A patch of exposed hydrophobic side chains, threaded with polar groups and built largely from loops, asks two things of a binder: cover the greasy surface, and make up for any hydrogen bonds to water that are lost in the process. That was the problem this site on azurin, a bacterial copper protein, posed for a helical minibinder of 93 residues.

Target sequence: MNRFLAAAALLGLAICGTAQGQECTQVIEGNDLIQWNVSEIRVSAACEEVTINLIHTGQLAANVMGHNWVLTTAADYMPLATVAAAAGPPEYLPTDDPRIIAATGMIGGGEETSVTFSLAGLEPGGAYTYFCSSPGHYVLMNGSFIIE

Starting binder: DPELARRARENLQALSYLDSKAEIRRYARESPGFTREMAREILRIIEENGGGLSLALFEEAAAQLGSEEMRRELLRYKRNIENVIEVLREIAQ

Backbone model:
């Protein structure tokens, strides 16, 4: 009799498994006020790959208020972010720069894009920063990428 | 107050695309719950997320855009935000 009541508790554990899958795929939003919606993105060290879905919630075109999502180490963030826009449109990013761990394309209002990248070579508890490389955006559009 | 902040962000998004102070004032008069407290919360959101620094970033960003047309479009949006701030400061008093 009591052995059948234990089966109901296992259903709760199955629901936790679906939350783990969503943890490897994360959504971030950028708007026309030069703002991210979050200051942190957390992923599990168990993720072999991570997908970042970038949504532009504004209305301004990419050539005016473009957003991308660029990942680098915290140590490389300021040296890269302060010079990235000099690479010019459309990406405002020196895409061959070895400091770039991952980057999306540049999008405008109402658009969405994504990037999938490996966590191989990245360290749990390491210091990583994401930012937008459009001219001047990095000052407000930055945040922590956390592998835990 | 997370609900006030959420509603304030929704109102700010709608306000930021209005091209005149008259339209901004009409929106504030007609929108349910658009109180002095709402106006103060919207102003807090603008200022907390880089406020005057955010407006300076529009000028810097515009100067780096590739064409005069793109620069004018970005600076028009900056003016919309300036109009929102001005009208909301009146309401918040």
């Amino acid at each position: 009799m009591n052995r059948f009541l234990a089966a109901a508790a296992l259903l709760g554990l199955a629901i936790c498994g679906t939350a783990q899958g969503q943890e490897c795929t994360q959504v971030i939003e950028g708007n026309d006020l030069i703002q991210w919606n979050v200051s942190e993105i957390r992923v599990s060290a168990a993720c072999e790959e991570v997908t970042i879905n970038l949504i532009h919630t504004g209305q301004l075109a990419a050539n005016v208020m473009g957003h991308n999502w660029v990942l680098t180490t915290a140590a490389d963030y300021m040296p890269l972010a302060t010079v990235a826009a000099a690479a010019g449109p459309p990406e405002y990013l020196p895409t061959d720069d070895p400091r770039i761990i991952a980057a999306t394309g540049m999008i405008g209002g109402g658009e969405e894009t994504s990037v999938t990248f490996s966590l191989a070579g990245l360290e749990p508890g390491g210091a990583y920063t994401y930012f937008c490389s459009s001219p001047g955006h990095y000052v407000l559009m930055n945040g922590s990428f956390i592998i835990e | 107050d997370p609900e006030l902040a959420r509603r304030a962000r929704e109102n700010l998004q709608a306000l930021s695309y209005l091209d005149s102070k008259a339209e901004i004032r009409r929106y504030a008069r007609e929108s349910p719950g658009f109180t002095r407290e709402m106006a103060r919360e919207i102003l807090r959101i603008i200022e907390e997320n880089g406020g005057g620094l955010s407006l300076a970033l529009f000028e810097e960003a515009a100067a780096q855009l590739g064409s005069e047309e793109m620069r004018r479009e970005l600076l028009r949006y900056k003016r919309n935000i300036e109009n929102v701030i001005e009208v909301l400061r009146e309401i918040a008093q």

Nothing was measured in a lab; every structure and outcome here was computed.

The first step, Y77L, scored far below the starting design. In the binder's fifth helix, Tyr77 had rested against the target's Asp32, Leu33 and Leu60. With leucine, the binder could not be placed reliably, perhaps because the smaller side chain could not span those loop residues.

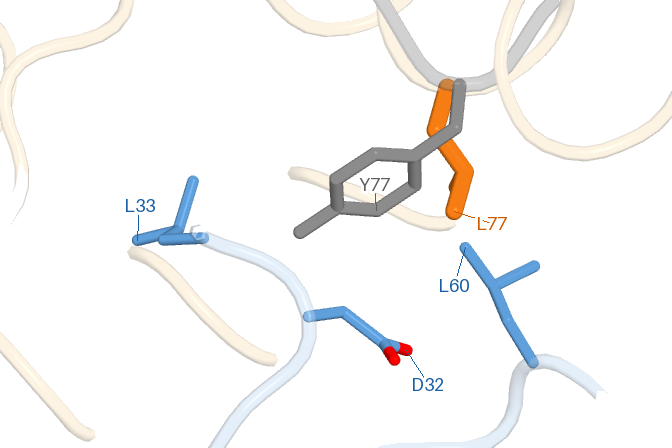
Y77L laid onto the earlier pose, with the old side chain in gray, the new one in orange, and target Asp32, Leu33 and Leu60 in blue. The close-ups each come from a single predicted structure, whose polar contacts are dashed; a bond that most other predictions lack is treated as absent in the text.

Y77N was predicted to diminish binding sharply as well. Short, polar asparagine offers little of tyrosine's flat packing surface, and again no trustworthy arrangement of the complex emerged.

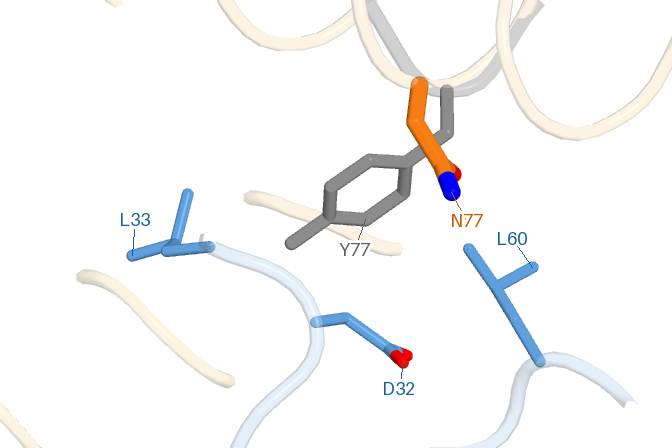
Y77N laid onto the earlier pose beside target Asp32, Leu33 and Leu60.

For M70D, in the same helix, the predicted effect was strongly positive, and this variant became the running best. Met70 had packed against the target's Asn63 and Val64. Aspartate kept both contacts and added a hydrogen bond to Asn63, which suggests that a carboxylate suited this polar neighbour better.

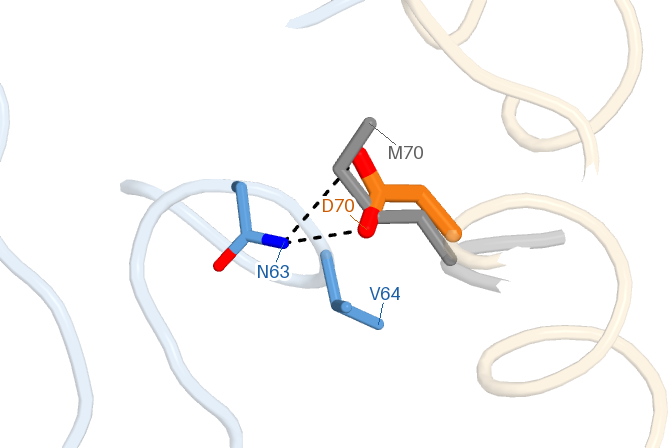
M70D with target Asn63 and Val64.

With Asp70 carried forward, L74W scored far below the running best. Leu74, a turn further along the helix, had touched the target's Val64. The tryptophan variant had no dependable pose, possibly because its large ring did not fit there.

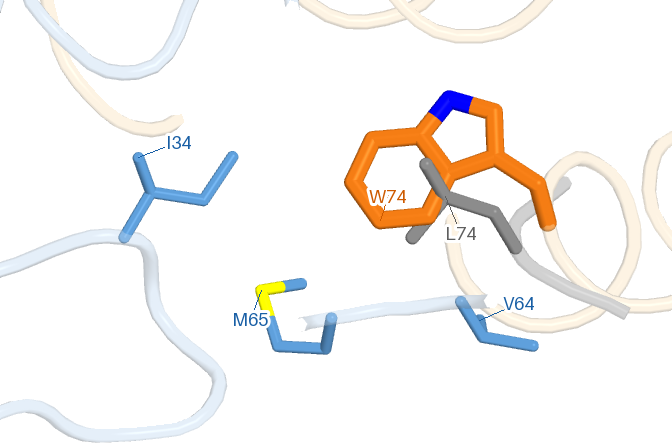
L74W laid onto the earlier pose beside target Ile34, Val64 and Met65.

Y17H, in the first helix, left predicted binding about the same and was not kept. Tyr17 had hydrogen-bonded to the target's Asp32 and leaned on Gln59. Histidine kept that packing and bonded to Gln59 instead, apparently an even trade.

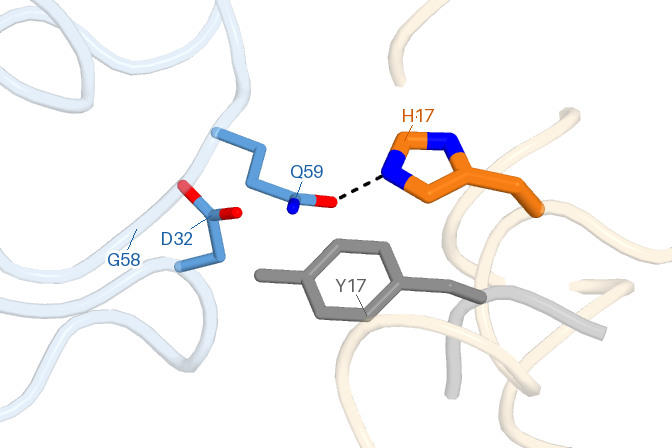
Y17H with target Asp32, Gly58 and Gln59.

The loop change L65Q had a strongly negative predicted effect. Leu65 had only grazed the target's Asn63, Val64, Tyr92 and Pro135. Glutamine gained a hydrogen bond to the Asn63 backbone, but the binder's Phe58, Asp70 and Glu73 lost their packing against target Leu33, Asn63 and Val64, respectively. The new bond seems to have come at the expense of the wider fit.

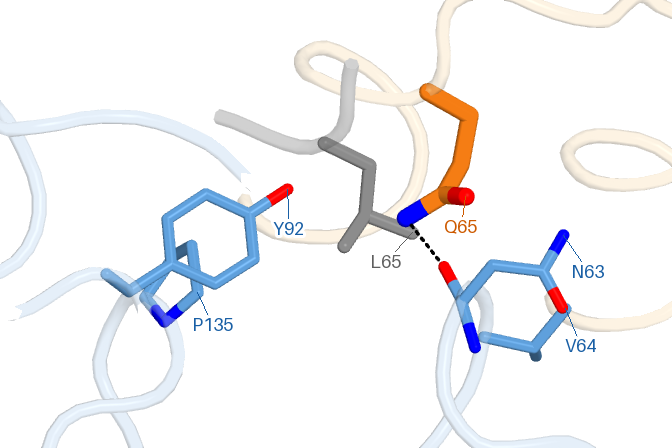
L65Q with target Asn63, Val64, Tyr92 and Pro135.

Y77K scored far below the running best. Lysine could in principle pair with the target's Asp32, but the complex was too uncertain to show any such contact. Charge was probably a poor substitute for the ring's packing.

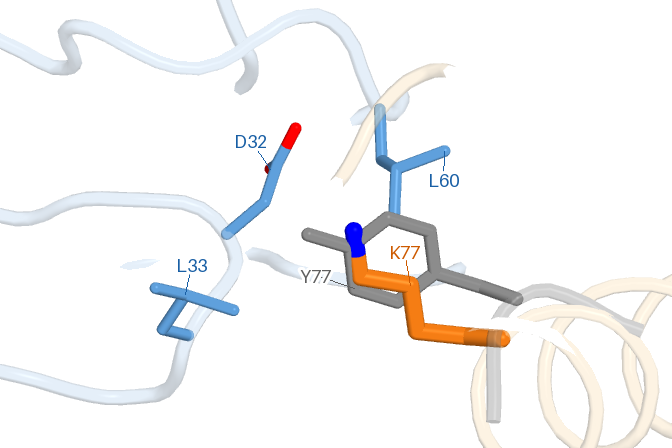
Y77K laid onto the earlier pose beside target Asp32, Leu33 and Leu60.

In the fourth helix, L53T was predicted to diminish binding. Leu53 had made no consistent contact with the target, and threonine merely brushed its Leu140. Elsewhere, the binder's Leu12 came away from target Leu33. These small shifts did not clearly explain the result.

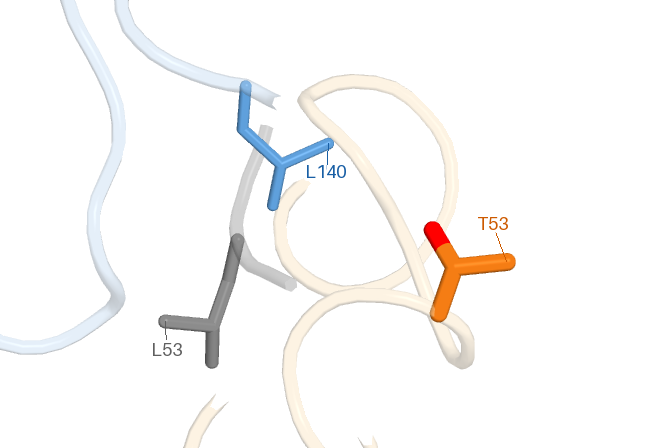
L53T near target Leu140, with the old binder laid onto the new pose.

L65V scored far below the running best and left the binder's placement uncertain. Leucine's light contacts with the target hardly accounted for that. Since both polar glutamine and nonpolar valine fared badly, leucine's particular shape may have supported the binder's loop.

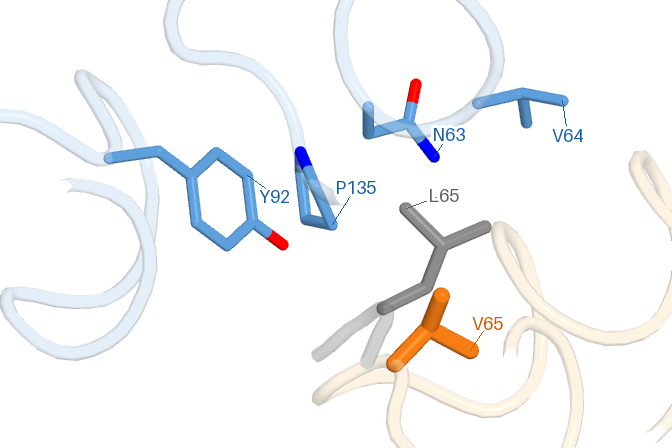
L65V laid onto the earlier pose beside target Asn63, Val64, Tyr92 and Pro135.

The predicted effect of I81T, in the fifth helix, was strongly negative. Ile81 had packed against the target's Leu33, which threonine scarcely reached, and the binder's Leu57 also lost contact with target Ile34 and Gly136. A smaller, more polar side chain may have loosened the surrounding hydrophobic fit.

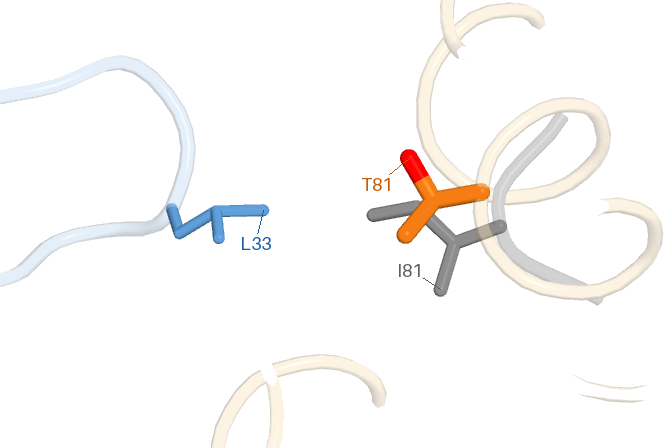
I81T with target Leu33.

Q64M, in the fourth helix, scored about level with the running best, so glutamine stayed. Both side chains lay against the target's Pro135, suggesting that this contact depended more on reach than on a polar tip.

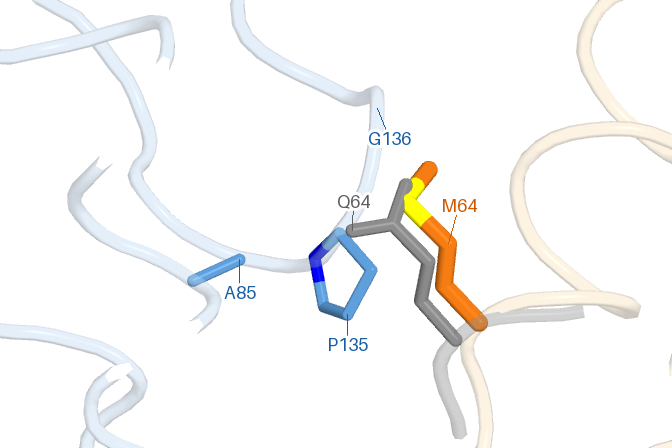
Q64M with target Ala85, Pro135 and Gly136.

I81V made little difference to predicted binding and was not carried forward. Valine preserved isoleucine's packing against the target's Leu33. Because valine and threonine are nearly the same size, threonine's hydroxyl was the likelier cause of the earlier drop.

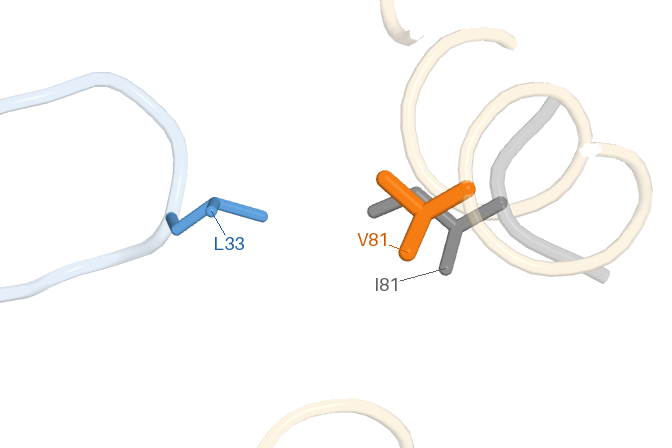
I81V with target Leu33.

F58H, in the fourth helix, was predicted to boost binding greatly and joined M70D in the running best. Phe58 had packed against the target's Leu33, Ile34 and Met65. Histidine gave up Met65 but kept the others and hydrogen-bonded to the backbone of target Asp32. Elsewhere, the binder's Gln13 met target Gln59, and its Asn49 bonded to Asn31 and touched Leu33, while its Leu12 left Leu33. A ring able both to pack and to satisfy a loop's backbone plausibly suited this mixed surface.

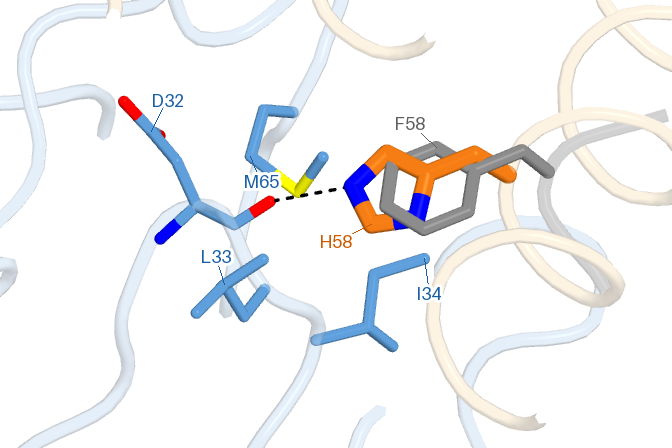
F58H with target Asp32, Leu33, Ile34 and Met65.

The next step, S54L, scored about the same as the new running best and was not kept. Ser54, a helical turn from His58, had hydrogen-bonded to the backbone of target Leu33; leucine instead packed against Leu33 and Leu140. The binder's Leu12 and Tyr77 gained contact with Leu33, and its Glu73 with target Leu60, but Gln13 and Asn49 lost their recent gains. The exchanges appeared to cancel.

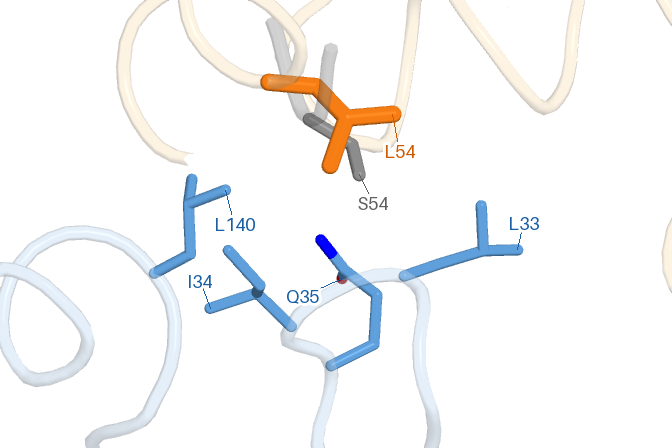
S54L with target Leu33, Ile34, Gln35 and Leu140.

S54W had a strongly negative predicted effect. Tryptophan kept a hydrogen bond to the backbone of target Leu33 and packed against Leu33 and Leu140. As with leucine, the binder's Leu12 regained Leu33 while Gln13 and Asn49 lost contacts. The contacts alone did not explain the gap between these variants, though tryptophan's bulk may have strained the fit.

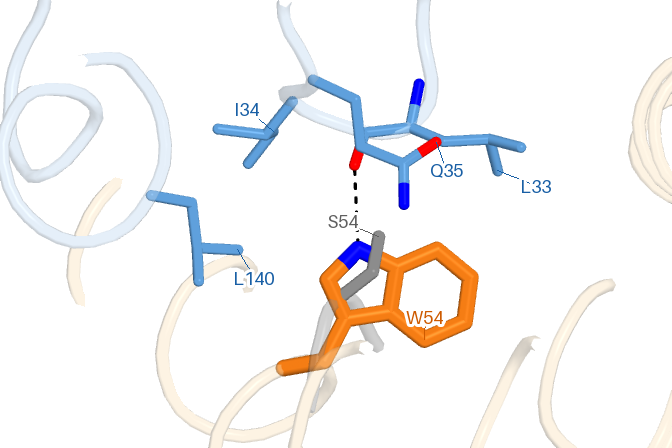
S54W with target Leu33, Ile34, Gln35 and Leu140.

H58M scored below the running best. Methionine still touched the target's Leu33, but lost histidine's packing against Ile34 and its bond to the Asp32 backbone. That supported the idea that a polar ring served better here than a purely hydrophobic side chain.

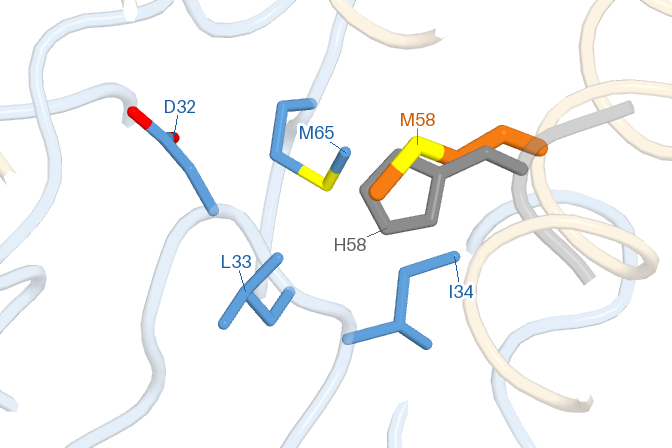
H58M with target Asp32, Leu33, Ile34 and Met65.

Y77R was predicted to diminish binding severely. In the running best, Tyr77 lay against the target's Asp32 and Leu60, and with arginine no reliable complex was found. Even a flat, positively charged group apparently could not stand in for the aromatic ring.

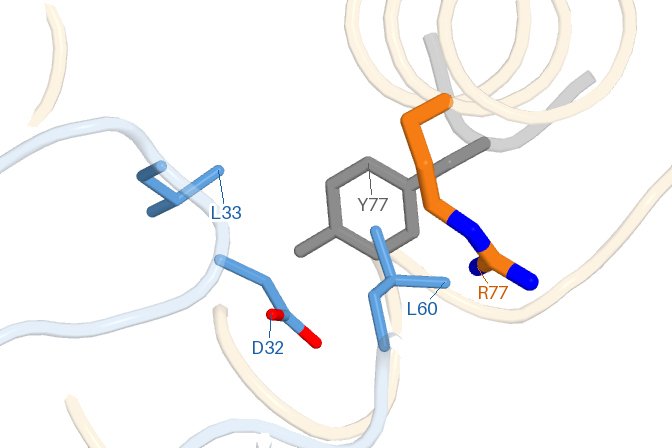
Y77R laid onto the earlier pose beside target Asp32, Leu33 and Leu60.

The best design overall was M70D/F58H, which scored far above the start and had a confidently predicted interface.

Final binder: DPELARRARENLQALSYLDSKAEIRRYARESPGFTREMAREILRIIEENGGGLSLALHEEAAAQLGSEEDRRELLRYKRNIENVIEVLREIAQ

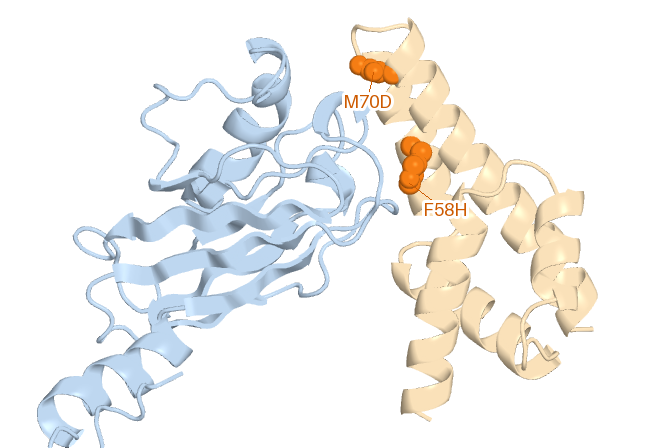
The whole final complex, with azurin in pale blue, the binder in pale orange, and the changed side chains His58 and Asp70 as orange spheres.

Against this site, the predictions favored side chains that added a hydrogen bond while preserving the surrounding fit: histidine at binder position 58 for the target's Asp32 backbone, and aspartate at 70 for its Asn63. They also favored keeping tyrosine at 77, leucine at 53, 65 and 74, and a nonpolar isoleucine or valine at 81. The binder's Leu57 covered target Ile34, Gly136, Val139 and Leu140, and its Asn49 bonded to Asn31 and Gln35, though neither was varied. There was room for histidine at 17, leucine at 54 or methionine at 64, each without a predicted gain.

The predictions argued against tryptophan at 54 or 74, threonine at 53 or 81, methionine in place of His58, and every nonaromatic replacement tried at 77. They also discouraged glutamine or valine at 65, where the original leucine appeared to matter far more than its light contact with azurin suggested.